# A minibinder against a fungal NECAP PHear domain

The binder covers a patch of β-strands and adjoining loops on a NECAP PHear domain-containing protein from fungi. The strands present mostly hydrophobic side chains, while the loops contribute several charged and polar ones.

Target sequence: MMNAVADDEFESVLWIARECYVYRLPPRTSSAGYKAAEWGDMEAFLWKGRLRILERGSENDPTNSTKCFIRLEDADTGELFANCPYTLDGKSVEPVLDSSRYYVIRVEDATTGQRAFLGMGFPERSDSFDFNVALQDWTKFSFTEFFIFSFCS

The binder is a 64-residue miniprotein with three helices.

Starting design: PRLSDEELRAEDRRQVDAAIAEYRRTGGSEAAAAGLRSRFFQLAQNPVNDPVLYYYLRELDKLR

Folding the sequences together gives this model.
């Protein structure tokens, strides 16, 4: 399970994919981006499970800002496999160059702060579309709250 | 002198086995679960660890 939310924090589920696939990345060959074709056989995934996009915020935060997390979880038990803190700099989630269904995500161990980059993909293009929409919706909401806060000061 | 790649993989496998045993012993306590998750990240840092990483993932799947 995701670590406990502090007493003054809330957490909301923004979206769920019942199935996603995780892949080992080969050494990066180009600064231009990643290609899923270089990950080998897509049937030879590293891990399979569900994906949840979560929003976490504080009821006491005067900016009303929130943070977004992409959790990879066991499909049967919900136990956390890996967590991706989402960032707007394009470094935590990066679409690949050769497909609309695959991404590279940066996961982070909450205990040690260690990071890893994993290939991640959806079985259907509609899942990928909804994934992007959910992240964009959170981004637009966060930008709107920032703008309102800055304007009202 | 430093351990060989084979010696490091053997040690990493022993540590994976110990983390799994602790997880089972505690009935999946949060501390044991966190320890298992940290093993994934440690193993993922260097491709030389991939045989142990795939072993870890197979054992993790058995815990479901």
């Amino acid at each position: 399970m995701m670590n406990a939310v502090a007493d003054d924090e809330f957490e909301s589920v923004l979206w769920i994919a019942r199935e996603c696939y995780v892949y080992r990345l080969p050494p990066r060959t180009s600064s231009a981006g990643y290609k899923a074709a270089e990950w080998g056989d897509m049937e030879a995934f590293l891990w399979k499970g569900r994906l949840r996009i979560l929003e976490r915020g504080s009821e006491n935060d005067p900016t009303n800002s929130t943070k977004c997390f992409i959790r990879l979880e066991d499909a049967d038990t919900g136990e956390l496999f890996a967590n991706c803190p989402y960032t707007l700099d394009g470094k935590s989630v990066e679409p690949v160059l050769d497909s609309s269904r695959y991404y590279v995500i940066r996961v982070e161990d909450a205990t040690t702060g260690q990071r890893a980059f994993l290939g991640m993909g959806f079985p259907e293009r509609s899942d990928s579309f909804d994934f992007n929409v959910a992240l964009q919706d959170w981004t637009k909401f966060s930008f709107t709250e920032f703008f309102i806060f800055s304007f009202c000061s | 002198p430093r351990l060989s790649d084979e010696e490091l993989r053997a040690e990493d496998r022993r540590q994976v086995d110990a983390a799994i045993a602790e997880y089972r012993r505690t009935g999946g306590s949060e501390a044991a679960a966190a320890g298992l998750r940290s093993r994934f990240f440690q193993l993922a840092q260097n491709p030389v660890n991939d045989p142990v990483l795939y072993y870890y993932l197979r054992e993790l799947d058995k815990l479901r």

All structures and outcomes here are computed, with each verdict resting on a model's assessment of the predicted interface and none on an experiment. Each trial makes one substitution in the working design, meaning the best design up to that point.

## Helices 2 and 3 against the strands

Trial 1 makes Leu43→Asp in helix 2, which is strongly disfavored by the calculation. The leucine only grazes target Arg24, yet with aspartate the binder can no longer be placed reliably on the target. So slight a contact does not explain the result. Aspartate is a poor helix former and may unsettle helix 2. The starting design remains the working design.

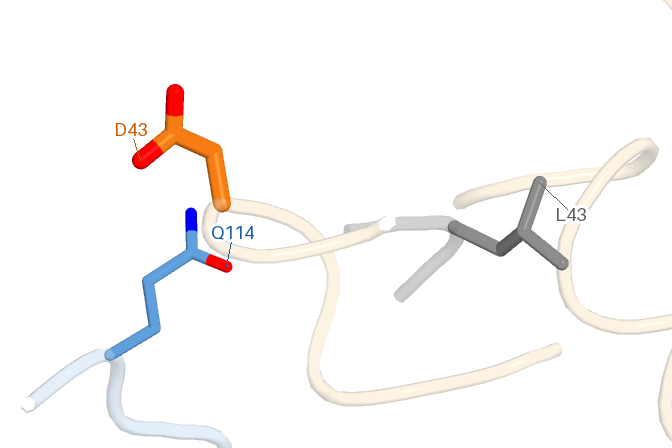
Leu43→Asp laid onto the earlier design's pose near target Gln114, with the old side chain gray, the new one orange and the target blue. These views use one predicted model apiece and draw its polar contacts as dashes; the text counts only contacts that most of the models share.

Trial 2, Phe41→Ile in helix 2, gives higher predicted affinity. The phenylalanine lies against target Val107, Glu108, Asp109, Gln114, Arg115 and Ala116, and isoleucine keeps all of these except Glu108. Elsewhere, binder Asn46 gains a backbone hydrogen bond to target Arg24. A compact, branched hydrophobe may fit this strand surface more comfortably than a ring. Ile41 is carried forward.

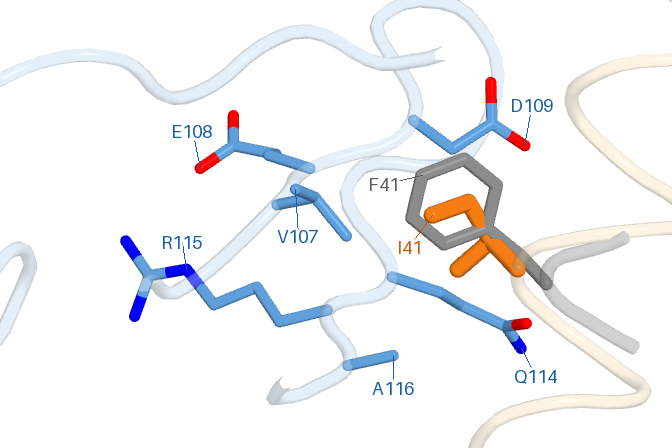
Phe41→Ile with target Val107, Glu108, Asp109, Gln114, Arg115 and Ala116.

In trial 3, Leu57→Met in helix 3 is predicted to stabilize the complex. Leucine touches target Leu46 and Phe81, while methionine also reaches Trp47, probably because its longer, flexible chain can extend farther over this hydrophobic patch. Binder Leu53 now meets target Leu46 and binder Tyr54 meets target Arg24, although the Asn46 hydrogen bond disappears. Met57 joins the working design.

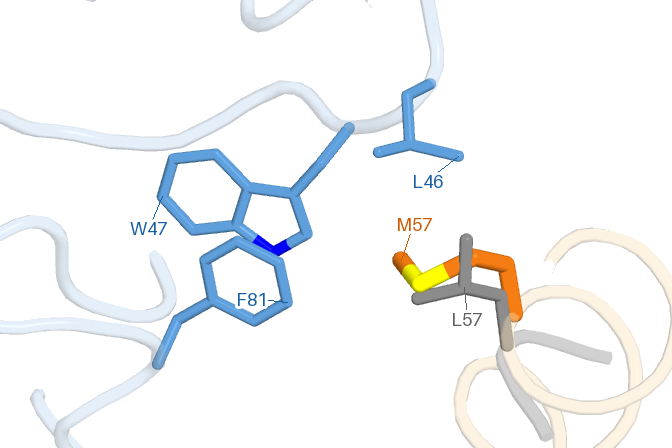
Leu57→Met with target Leu46, Trp47 and Phe81.

## The target's acidic loop

Trial 4 introduces Ala33→Arg in helix 2, and predicted affinity is about the same. Alanine hardly reaches target Glu79, whereas arginine rests against it and forms a salt bridge. However, binder Tyr23 loses its hydrogen bond and packing with that glutamate, and binder Leu60 loses contact with target Phe81. The gain and the losses appear to cancel, and Ala33 stays.

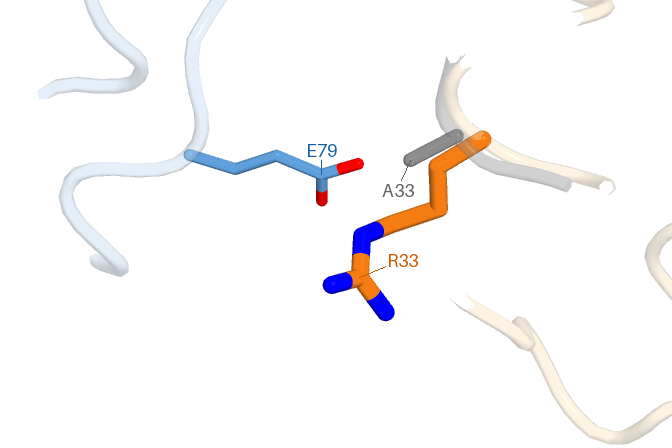
Ala33→Arg with target Glu79.

Arg64→Gln, at the binder's C-terminus in trial 5, is predicted to destabilize the complex greatly. Arg64 forms a salt bridge with target Asp74 in the starting design, but in the working design it only brushes Thr77. The glutamine variant has no dependable pose. Losing a positive charge beside an acidic loop could matter, though the immediate contacts do not account for so large an effect. Arg64 is retained.

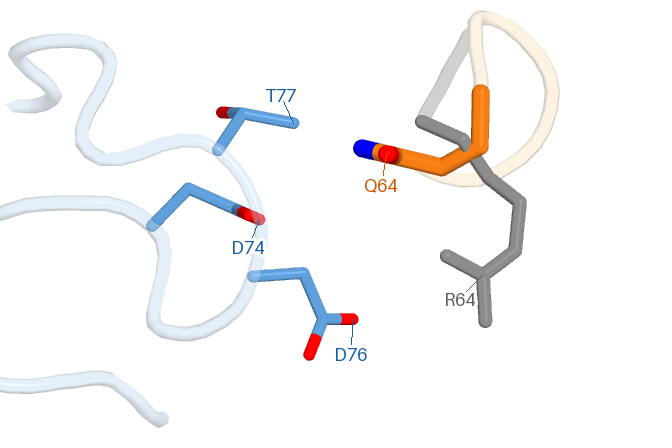
Arg64→Gln laid onto the earlier design's pose, with target Asp74, Asp76 and Thr77.

## Along helix 2

Trial 6 makes Ala44→Leu in helix 2, and the calculation favors it. Alanine offers only a backbone hydrogen bond to target Arg24. Leucine preserves that bond and adds packing against Arg24, Ala116 and Leu118, which suggests that it fills space the methyl group leaves open. Binder Arg37 also gains a hydrogen bond to the backbone of target Leu80, while binder Ile41 loses touch with Arg115 and binder Tyr54 with Arg24. Leu44 is carried forward.

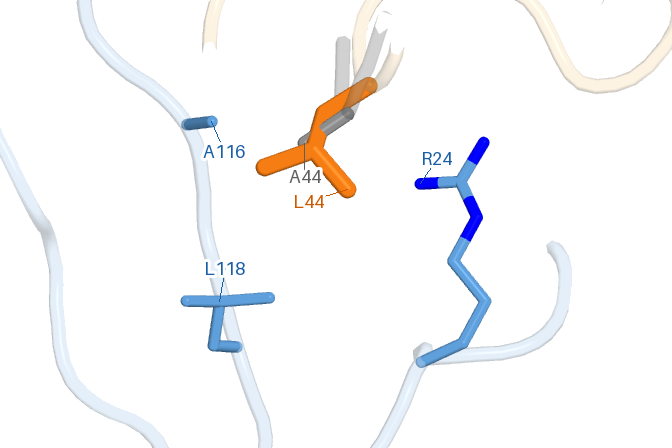
Ala44→Leu with target Arg24, Ala116 and Leu118.

In trial 7, Arg39→Ile in helix 2 leaves predicted affinity essentially unchanged. Neither side chain makes a lasting contact with the target. Neighbors in a helix point in different directions, so a position can sit between interface residues and still contribute little. The substitution is not kept.

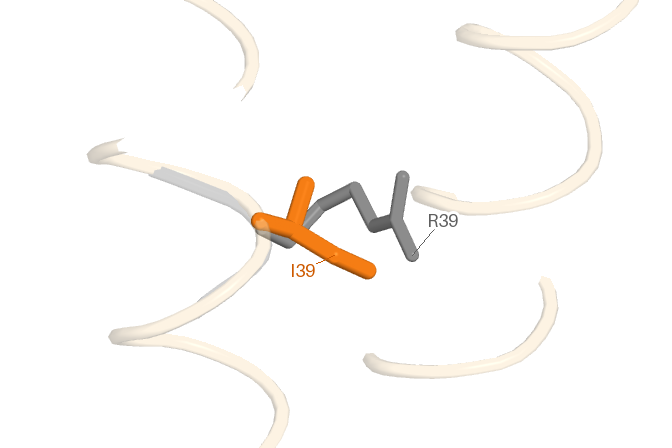
Arg39→Ile, with no target residue close enough to be drawn.

Trial 8, Ser38→Lys in the same helix, is neither favored nor disfavored. Serine hydrogen-bonds to target Asp109. Lysine, despite its complementary charge, makes no salt bridge there and leans on target Thr112 instead. One modest contact seems to replace another, and Ser38 stays.

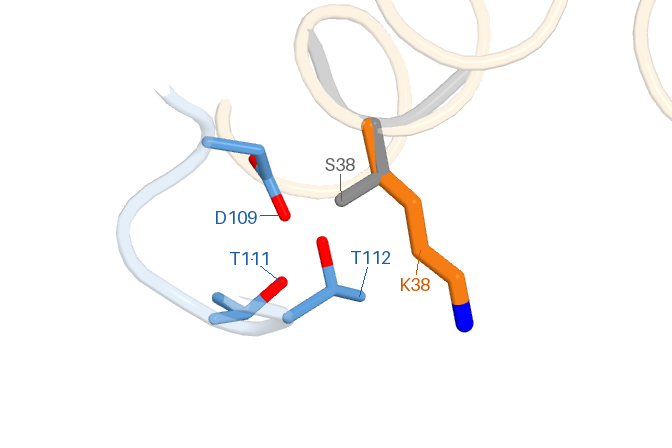
Ser38→Lys with target Asp109, Thr111 and Thr112.

## Along helices 1 and 3

With Glu6→Ala in helix 1, trial 9 has no appreciable effect on predicted affinity. Neither residue engages the target consistently, so the negative charge appears to matter little to the interface. The working design keeps Glu6.

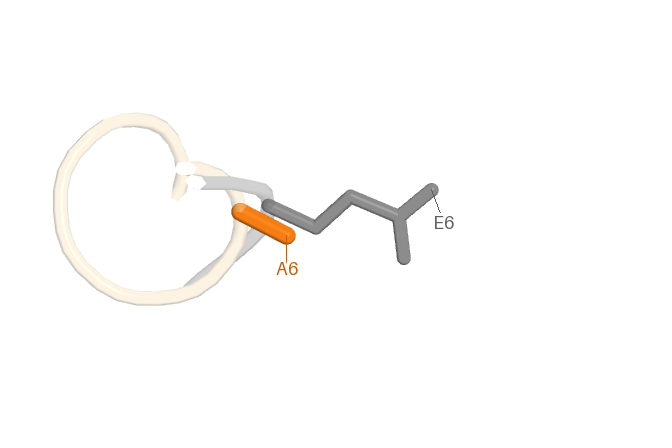
Glu6→Ala, with no target residue near enough to show.

Trial 10 places Asn49→Leu in helix 3, and the complex is predicted to be about as stable as before. Asparagine has no regular partner on the target, and leucine finds none. Added hydrophobic surface generally helps an interface only when it is buried there. Asn49 remains.

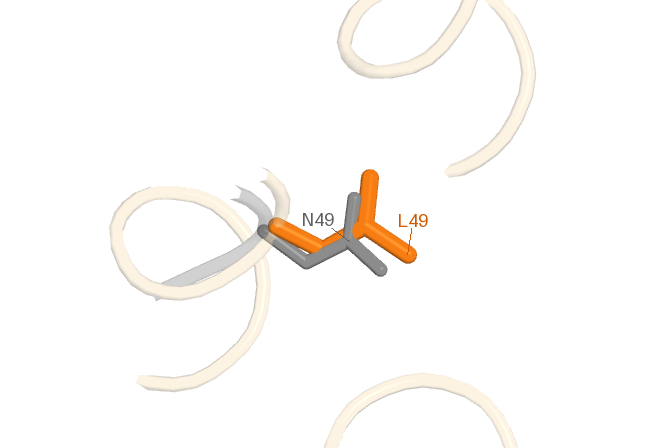
Asn49→Leu, with no target residue within drawing range.

Tyr54→Lys, also in helix 3, leaves predicted affinity roughly level in trial 11. The tyrosine rests on target Leu46, while lysine holds no persistent contact. The ring may be dispensable because binder Leu53 and Met57 also cover Leu46. Tyr54 stays in the working design.

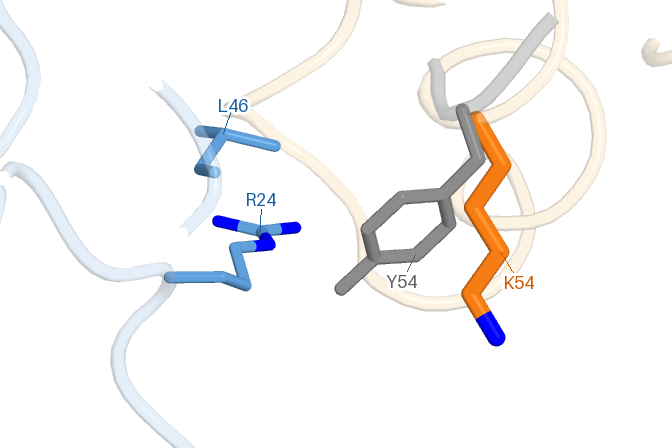
Tyr54→Lys with target Arg24 and Leu46.

## Around target Glu79, Phe81 and Arg24

Trial 12 makes Tyr23→Lys in helix 1, and predicted affinity is lower. Tyrosine both hydrogen-bonds to target Glu79 and lies against it. Lysine replaces these contacts with a salt bridge, and binder Leu60 comes away from target Phe81. An exposed ion pair competes with water and plausibly does not repay the lost packing. Tyr23 is retained.

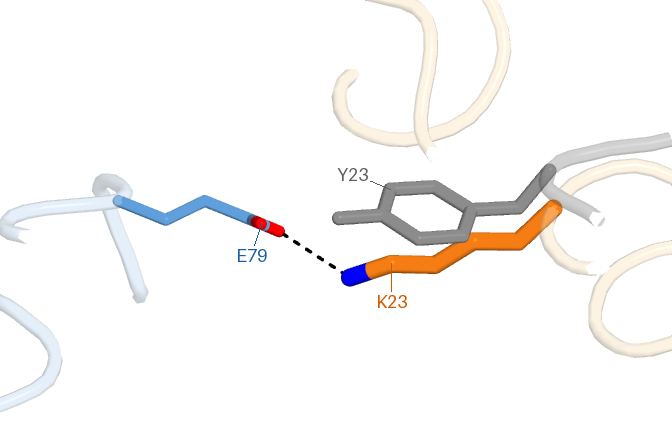
Tyr23→Lys with target Glu79.

In trial 13, Phe40→Ile in helix 2 lowers predicted affinity sharply. The ring spans target Leu46, Phe81 and Leu118, but isoleucine reaches only Phe81, and binder Leu60 again loses its contact with that residue. The smaller side chain probably leaves the hydrophobic center underfilled. The same exchange is favored at position 41, so its effect depends on the local surface. Phe40 stays.

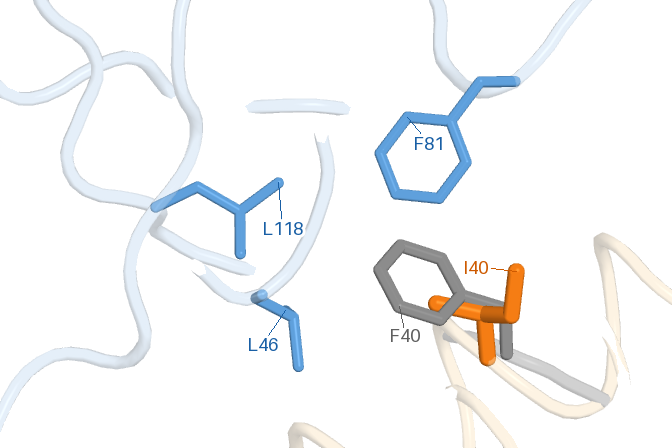
Phe40→Ile with target Leu46, Phe81 and Leu118.

Trial 14, Leu53→Glu in helix 3, is disfavored by the calculation. Leucine contacts target Arg24 and Leu46. Glutamate stays against Arg24 and adds a salt bridge to it, but gives up Leu46. Arg24 also changes partners on the binder, gaining a backbone hydrogen bond with Pro47 and packing with Asp50 while losing both kinds of contact with Leu44. The new interactions seem to be worth less than those they displace, and Leu53 is kept.

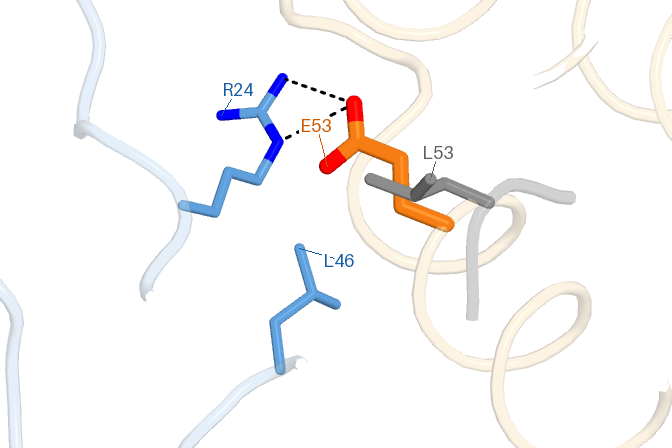
Leu53→Glu with target Arg24 and Leu46.

Asp50→Lys in helix 3, the substitution in trial 15, is predicted to destabilize the complex severely. Aspartate forms a salt bridge with target Arg24, and with the charge reversed no trustworthy arrangement of the two proteins emerges. The likely cause is loss of the ion pair together with repulsion between lysine and arginine. Asp50 remains.

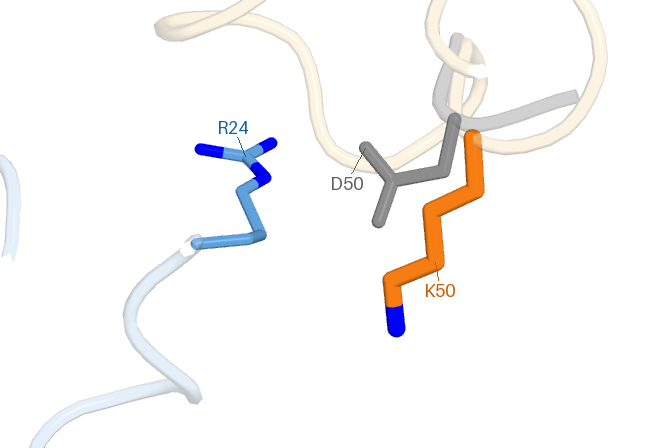
Asp50→Lys laid onto the earlier design's pose, with target Arg24.

Trial 16 makes Arg37→Glu in helix 2, and predicted affinity is far lower. Arginine lies along target Leu80 and Phe81 and hydrogen-bonds to the Leu80 backbone. The variant's position on the target is uncertain, so its contacts cannot be read. Glutamate's side chain is shorter, cannot donate that hydrogen bond and brings negative charge near the acidic loop, any of which could contribute. Arg37 is retained.

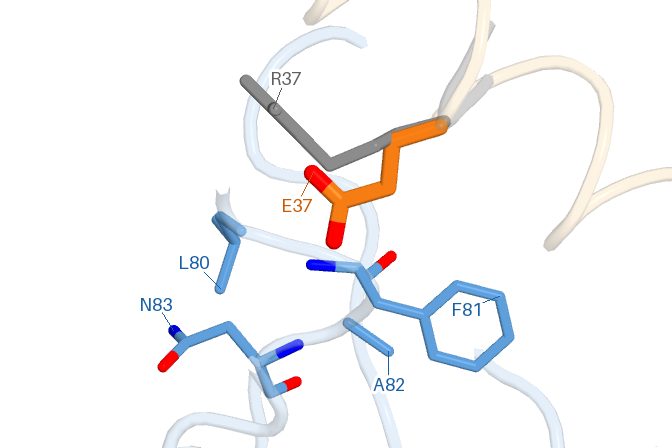
Arg37→Glu laid onto the earlier design's pose, with target Leu80, Phe81, Ala82 and Asn83.

## The whole interface

The best design overall carries Phe41→Ile, Ala44→Leu and Leu57→Met. Its predicted affinity is far higher than that of the starting design, and its interface is modelled with confidence.

Final design: PRLSDEELRAEDRRQVDAAIAEYRRTGGSEAAAAGLRSRFIQLLQNPVNDPVLYYYMRELDKLR

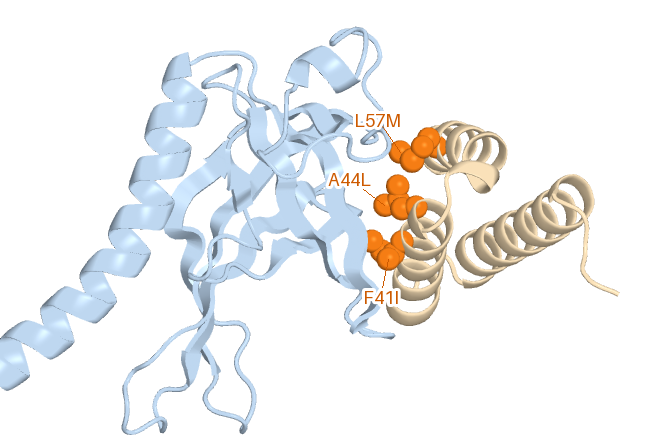
The final complex, with the target pale blue, the binder pale orange and the side chains that differ from the start shown as orange spheres.

The predictions favor a binder that covers the strands with hydrophobic side chains sized to each site. Position 40 suits an aromatic ring spanning target Leu46, Phe81 and Leu118, while position 41 prefers a compact isoleucine against Val107 and Ala116. Leucine at 44 reaches target Ala116 and Leu118, leucine at 53 covers Arg24 and Leu46, and methionine at 57 extends to Trp47.

Around this center, the predictions favor keeping binder Asp50 opposite target Arg24, Arg37 along target Leu80 and Phe81, and Tyr23 against target Glu79. They also favor binder Arg64, which forms salt bridges with target Asp74 and Glu79 in the final model. Binder positions 6, 33, 38, 39, 49 and 54 each tolerate the one substitution tried, without predicted gain.

The changes to avoid, by these calculations, are reversing the charge at binder position 37 or 50, removing it at 64, shrinking Phe40 and placing aspartate at 43. New salt bridges that displace existing packing bring no predicted benefit at 23, 33 or 53, whereas every favored substitution adjusts the fit of a hydrophobic side chain already at the interface.